Biochemist: The target is a HEAT repeat domain-containing protein from an unclassified Nitrosopumilus, and the site is a row of helices with a loop at one end. Greasy side chains and small glycines and alanines lie among charged and polar groups. How does a binder cover the nonpolar surface without stranding groups that need water or a hydrogen-bond partner?

The target sequence: MAIHESMVPSELHGADPGIPLVTSVLDDADIAVRGDAFAALVSNENDIAHVLTGCLGSPSSNVRACAILILANRGDCRDIDRILLLEGDPSPAVRECVAGAIGYLGVRDRQDVLVRLLADAHIGVRKGAARALLALRCVTGLSGVMGGDAEMDSLLRELGVVCGDPKA

The starting binder, an 84-residue minibinder: MSKGLLKVFLKDLKKLKEKAKKEGASDEVISLIDEAISLIEDILKSDDEEENKKKLKEVKELIEKIEKKVYIAFNLDILKFFLN

In silico complex, binder last:
Amino acid sequence: MAIHESMVPSELHGADPGIPLVTSVLDDADIAVRGDAFAALVSNENDIAHVLTGCLGSPSSNVRACAILILANRGDCRDIDRILLLEGDPSPAVRECVAGAIGYLGVRDRQDVLVRLLADAHIGVRKGAARALLALRCVTGLSGVMGGDAEMDSLLRELGVVCGDPKA
Amino acid sequence: MSKGLLKVFLKDLKKLKEKAKKEGASDEVISLIDEAISLIEDILKSDDEEENKKKLKEVKELIEKIEKKVYIAFNLDILKFFLN
Repeated sequence: MAIHESMVPSELHGADPGIPLVTSVLDDADIAVRGDAFAALVSNENDIAHVLTGCLGSPSSNVRACAILILANRGDCRDIDRILLLEGDPSPAVRECVAGAIGYLGVRDRQDVLVRLLADAHIGVRKGAARALLALRCVTGLSGVMGGDAEMDSLLRELGVVCGDPKA
Repeated sequence: MSKGLLKVFLKDLKKLKEKAKKEGASDEVISLIDEAISLIEDILKSDDEEENKKKLKEVKELIEKIEKKVYIAFNLDILKFFLN
């Protein structure tokens, strides 16, 4: 596990990487290539939001999840609704990324999506939704309160779900 | 592990540190973030593969601790894909 320079084609750093190239590198079998691709796309200084948005339609759940994470990290997604269409994605990893994106981007007017994801079949999605809701509501220094190892129950208590919060 | 990905993590951790300070996070939280930052900076400056592997493991553990203490969008999904 060596630290290396980029293992992806130079076009990935350019002004117009094509969707086929982006898809190939984000779904590469080698985790090192996928990591390099993620980093290159996050750090790309050009307007590539249209390519990343196109990747949200990929048949590969890894590509869909990475596209969400890259868009959120870059702050490029002006239309959060394209990401929110993946709320019902068959991959729980993708649904978890949707929740994370709402929290990371600070999209307070779409907490309705997060409330629905609190009822998701998968614990990882439910935890992601709870953390995102706390992030949207906790803009002050509540980070120390999260020090408990209690899992979902602790997050739900902080959301006030136990105390009859009408949004539960 | 790519240098580019480590630089992304470094940038995200520095951004997280600024936000955590503004929001009144505990000294314990700030110390964890600083430790993760320092380890990544050391990895980027060194070619010692054995030591860097050990430091990467420590970084992963620190990020997991940090994410339990802050709600901000540096999340485990990135770790799942890239820091195994």

Structural biologist: Every structure here is computed, and every effect on binding is a prediction rather than a measurement. The binder meets the target mainly through helices 1 and 4. We compare each mutant with the reference, the best design so far, which begins as the starting binder.

Biochemist: What does L56E/Y71F/K80I do?

Structural biologist: It is predicted to diminish binding. Binder position 71, in the loop before helix 4, keeps target L134 but loses A135. E56 gives up leucine's faint contact with the target's N-terminus, and I80 only grazes the target. The pose also shifts, and binder M1 loses backbone hydrogen bonds, so no single edit can be blamed.

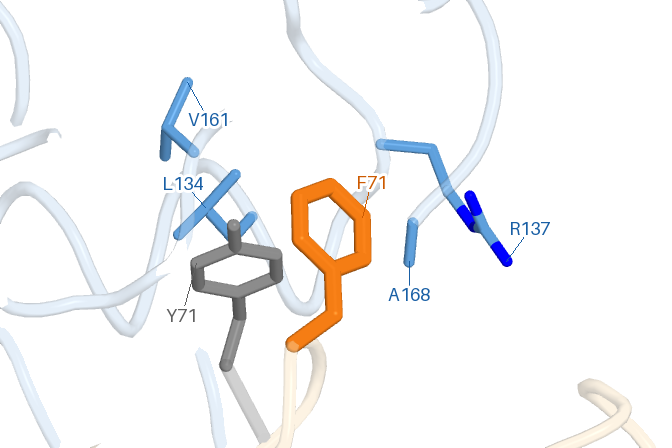
Y71F near target L134, R137 and V161, with the old binder laid onto the new pose, the old side chain gray, the new one orange and target residues blue. These views use one predicted model apiece and draw its polar contacts as dashes; the description keeps to bonds found in a majority of the models.

Biochemist: And E23A/D77S/F81Y?

Structural biologist: That combination is computed to be unfavorable. In helix 4, S77 escapes a like-charge encounter with target E96 but loses contact with L69 and C97. Y81 hydrogen-bonds to target N62 while losing A65, and A23 hardly reaches the target. The lost packing may outweigh the polar gains.

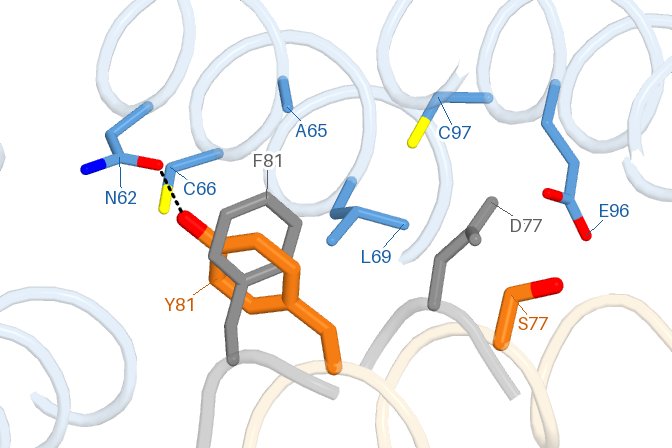
F81Y and D77S with target N62, A65, C66, L69, E96 and C97.

Biochemist: How does D12N/I72H fare?

Structural biologist: The pair is predicted to boost binding and becomes the reference. N12, in helix 1, keeps aspartate's hydrogen bond to target N73 without the charge. Loop residue H72 rests against target A135, whereas isoleucine has no steady partner. Either a lower cost of shedding water or the added contact could help.

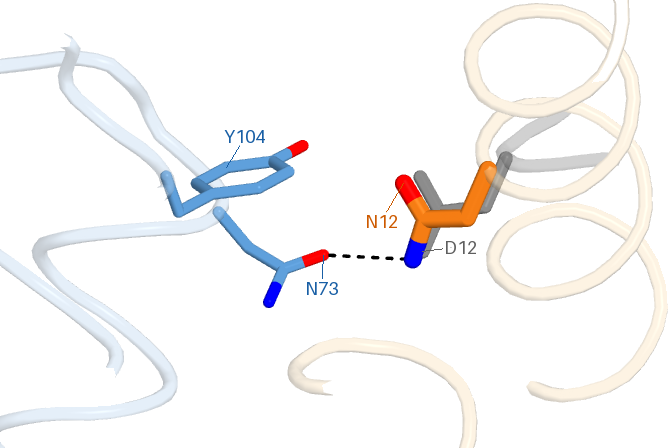
D12N beside target N73 and Y104.

Biochemist: What about F82M, near the end of helix 4?

Structural biologist: It is computed to be unfavorable. Phenylalanine covers target R34, G35 and F38, while methionine misses G35. Glycine leaves the helix backbone exposed, and a flat ring probably covers that surface better than a flexible chain.

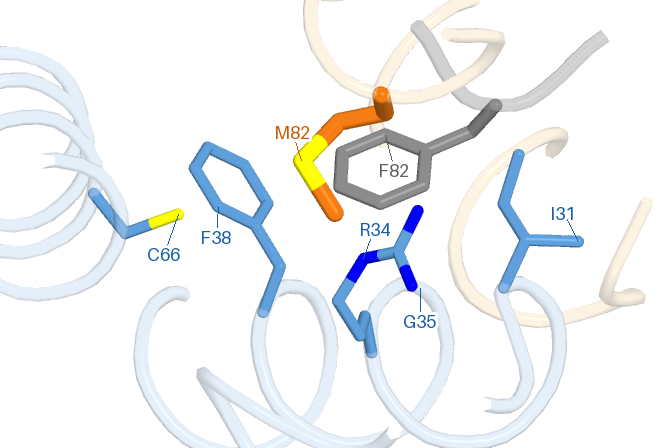
F82M with target I31, R34, G35, F38 and C66.

Biochemist: What happens with S2H/L5Q?

Structural biologist: It is predicted to diminish binding sharply. Binder H2 loses serine's hydrogen bond to target D36, bonding to the H4 backbone instead. Q5 hydrogen-bonds to target A32 and D36 but gives up leucine's contact with A39. Binder M1 also loses its backbone bonds to target A2 and H4. The new polar contacts apparently cannot repay those losses.

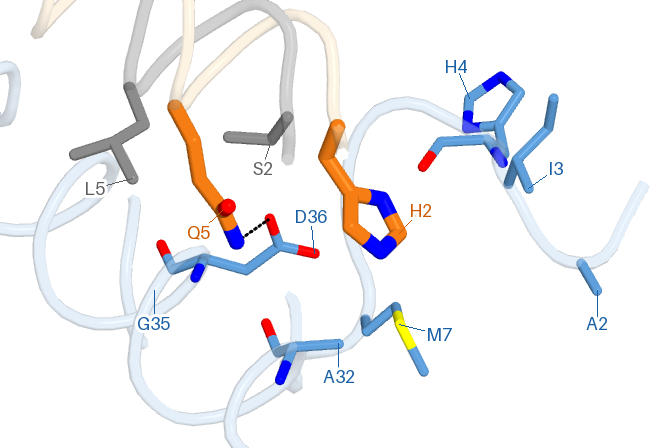
S2H and L5Q with target H4, M7, A32, G35 and D36.

Biochemist: And S2T alone?

Structural biologist: Predicted binding is essentially unchanged, so serine stays. Threonine keeps a hydroxyl, the hydrogen bond to target D36 and the contact with H4. There seems to be room for its methyl group, but no reward.

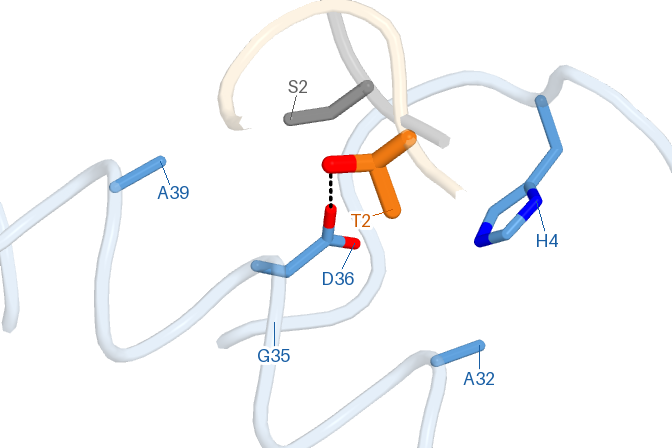
S2T near target H4, A32, G35, D36 and A39.

Biochemist: What does N75L do in helix 4?

Structural biologist: It is predicted to boost binding greatly and joins the reference. Asparagine hydrogen-bonds to target N73 and Y104. Leucine forfeits both bonds but still lies against Y104, and binder K19 now meets that tyrosine too. I infer that covering the ring with hydrocarbon is worth more than bonds that water could also supply.

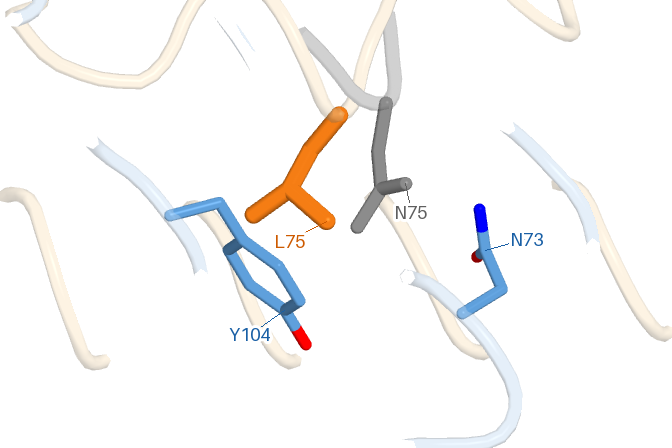
N75L beside target N73 and Y104.

Biochemist: How about L5F/I78L/F82Y?

Structural biologist: Together they are computed to be unfavorable. F5 adds contact with target F38 and L78 with target L69, but Y82 loses F38. The pose shifts, and binder M1 loses backbone bonds to target A2 and H4. The extra bulk may crowd the patch around G35.

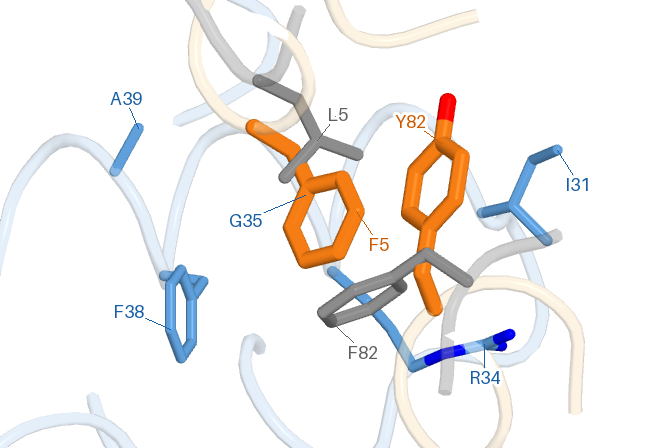
F82Y and L5F with target I31, R34, G35, F38 and A39.

Biochemist: And K68I, in helix 3?

Structural biologist: This edit is computed to be strongly unfavorable. Lysine only brushes target R131, L155, E158 and L159, whereas isoleucine presses against E158. Replacing a positive charge with hydrocarbon beside a carboxylate could be costly. Farther away, binder L5 loses target G35 and K19 loses Y104, though other contacts form. The local change explains the size only partly.

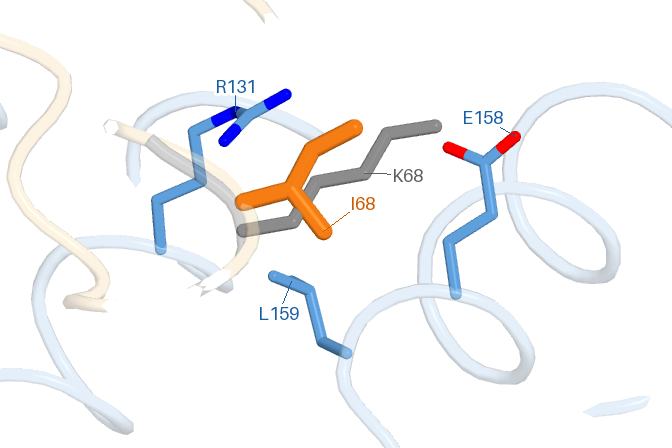
K68I near target R131, E158 and L159, with the old binder laid onto the new pose.

Biochemist: What comes of E23W/E67I/F82V?

Structural biologist: It is predicted to diminish binding substantially. W23 gains contact with target R137, but I67 loses a backbone-mediated hydrogen bond to R131. V82 keeps F38 while uncovering target I31 and G35. That echoes F82M, although the other edits may contribute.

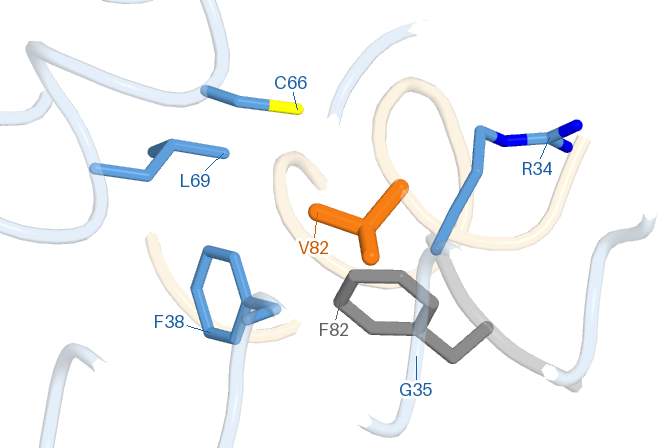
F82V with target R34, G35, F38, C66 and L69, with the old binder laid onto the new pose.

Biochemist: What about K3F/K53R/Y71F?

Structural biologist: The set is computed to be about neutral and is not kept. F3 touches target I3 just as lysine does, and R53 merely skims target M1. F71 retains target L134, A135 and L159, suggesting that tyrosine's hydroxyl is dispensable.

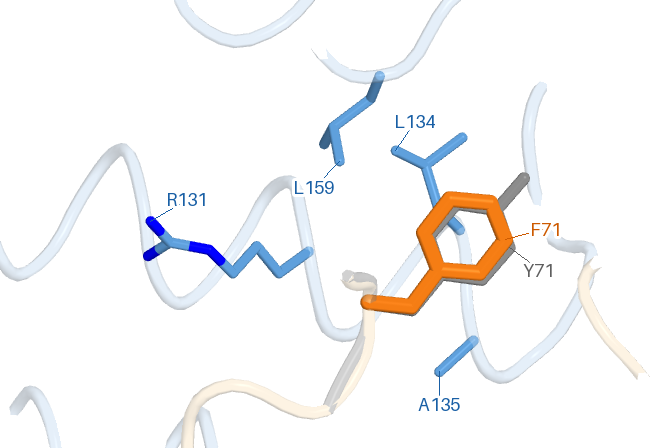
Y71F with target R131, L134, A135 and L159.

Biochemist: And E67R/Y71L/I78Q?

Structural biologist: The prediction is diminished binding. R67 keeps the hydrogen bond to target R131 but brings like charges together. L71 retains tyrosine's partners, while neighboring H72 loses target A135. Q78 hydrogen-bonds to target N73, yet puts an amide against nonpolar F38 and L69. Any of these could cost something.

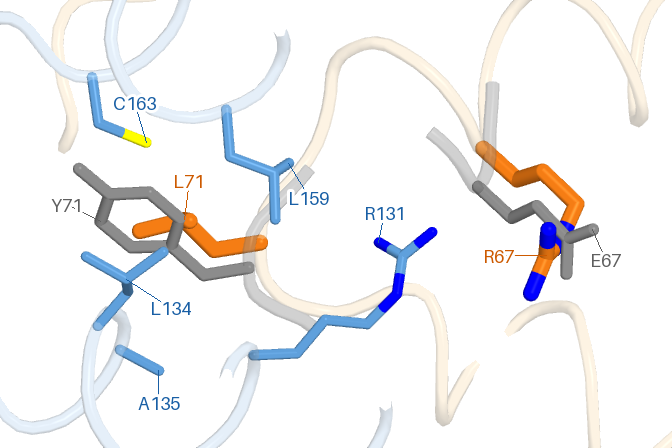
Y71L and E67R with target R131, L134, A135, L159 and C163.

Biochemist: Does K22Q in helix 1 matter?

Structural biologist: It leaves predicted binding much the same, and the reference stands. Lysine is only marginally in reach of target R137, and glutamine has no steady partner, as expected at the fringe of an interface.

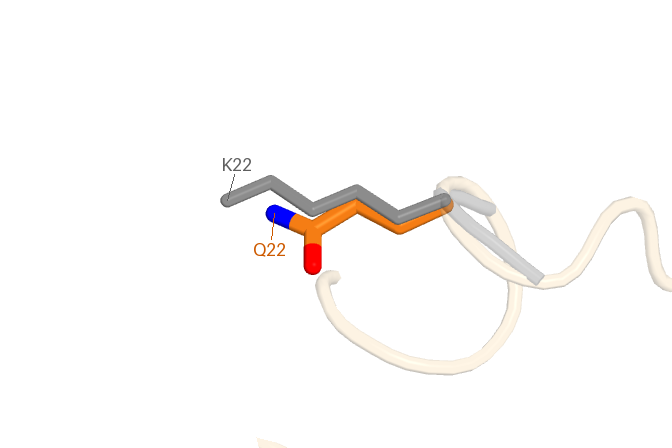
K22Q, with no target residue close enough to be drawn.

Biochemist: How does S2G/K69V/L75A turn out?

Structural biologist: It is computed to be highly unfavorable. G2 has no hydroxyl for target D36. V69 trades a salt bridge with target E158 for contact with V162. A75 still touches target Y104, but with only a methyl group. Given N75L, I suspect that lost coverage, though these edits are not separated.

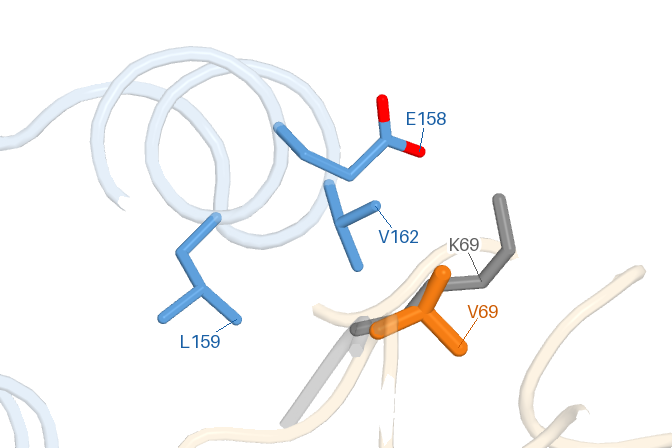
K69V near target E158, L159 and V162.

Biochemist: And K69Y by itself?

Structural biologist: It is predicted to make no real difference, so lysine remains. Tyrosine lies against target E158 in place of the salt bridge. That ion pair therefore looks replaceable, at least by a large side chain that maintains contact.

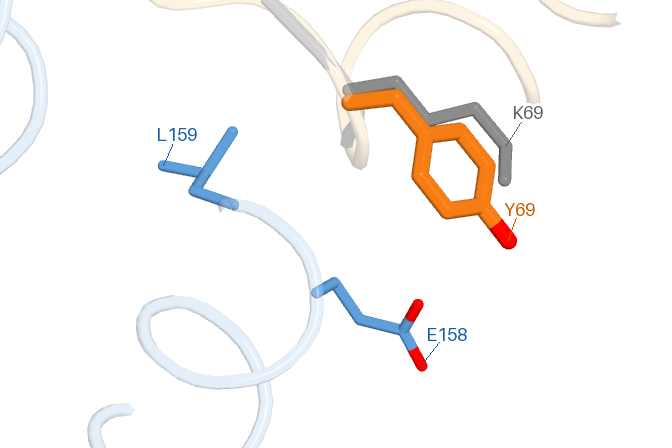
K69Y beside target E158 and L159.

Biochemist: What does K15M/F74Y do?

Structural biologist: It is predicted to diminish binding. F74, in helix 4, nestles among target L69, A72, C97, G100, A101 and Y104. Tyrosine moves toward G103, bonding to its backbone and losing L69, A72, C97 and A101. The hydroxyl may pull the ring out of its nonpolar pocket. Meanwhile M15 settles against target Y104 as binder K19 leaves it, so its share is uncertain.

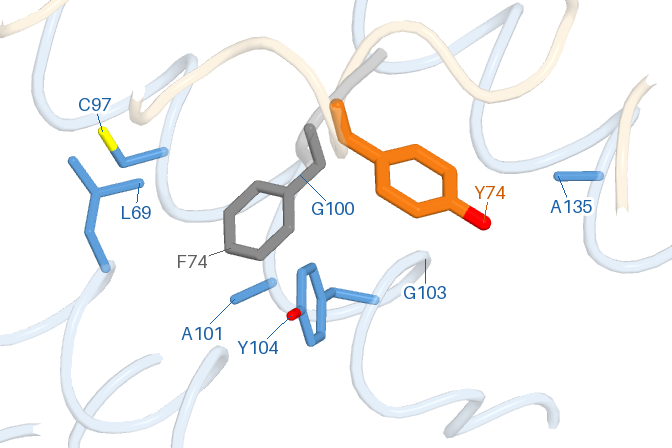
F74Y with target L69, C97, G100, A101, G103, Y104 and A135.

Biochemist: And K57E/I78P/F81M?

Structural biologist: This mutant is computed to be favorable and becomes the reference. M81 keeps target C66 and adds L69, perhaps because methionine bends to fit. P78 preserves contact with target F38, and binder D77 no longer sits close to the like charge of target E96. Proline may reshape helix 4 locally. Position 57 has no steady target contact either way, and credit cannot be assigned to one edit.

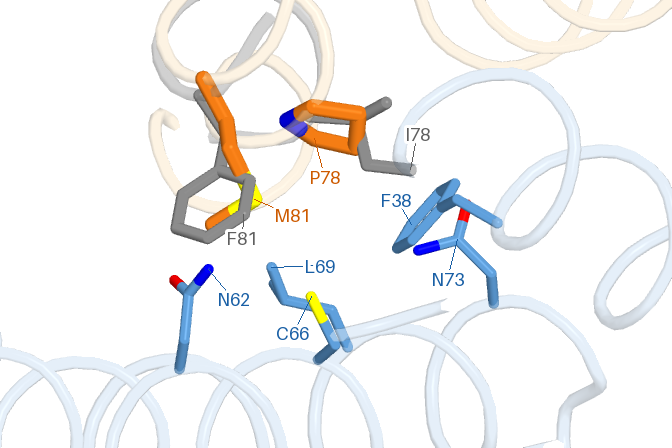
F81M and I78P with target F38, N62, C66, L69 and N73.

Biochemist: Which design is best overall?

Structural biologist: That one, which carries D12N/K57E/I72H/N75L/I78P/F81M. It is predicted to bind far better than the starting binder, and its interface is modelled with confidence.

Its sequence: MSKGLLKVFLKNLKKLKEKAKKEGASDEVISLIDEAISLIEDILKSDDEEENKKKLEEVKELIEKIEKKVYHAFLLDPLKMFLN

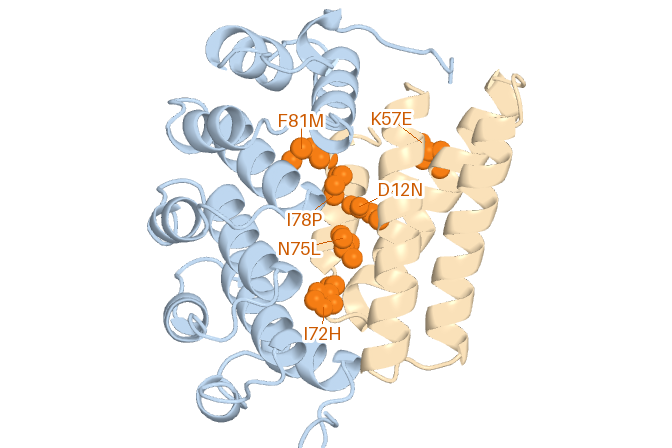
The final complex, with the target pale blue, the binder pale orange and side chains that differ from the start as orange spheres.

Biochemist: So what does this target want from a binder?

Structural biologist: The predictions favor a largely nonpolar face on helix 4. The clearest evidence is for leucine at binder 75, against target Y104, and phenylalanine at 82, across target R34, G35 and F38. Phenylalanine also appears to suit binder 74, in the pocket around target C97, G100 and A101. Between them, P78 and M81 cover target F38, C66 and L69, though their support comes only as part of a group.

Around that core, the models favor serine or threonine at binder 2 for target D36, leucine at 5 over target G35, and lysine at 68 near target E158. Either tyrosine or phenylalanine serves at binder 71, against target L134, A135 and L159. N12 and H72 are favored as a pair, facing target N73 and A135.

They argue against shrinking binder 75 or 82 and against a branched hydrocarbon at 68. More tentatively, they discourage polar groups at 5, 74 and 78, and a positive charge at 67 beside target R131. Above all, they suggest that an extra hydrogen bond is a poor trade for well-fitted nonpolar contact.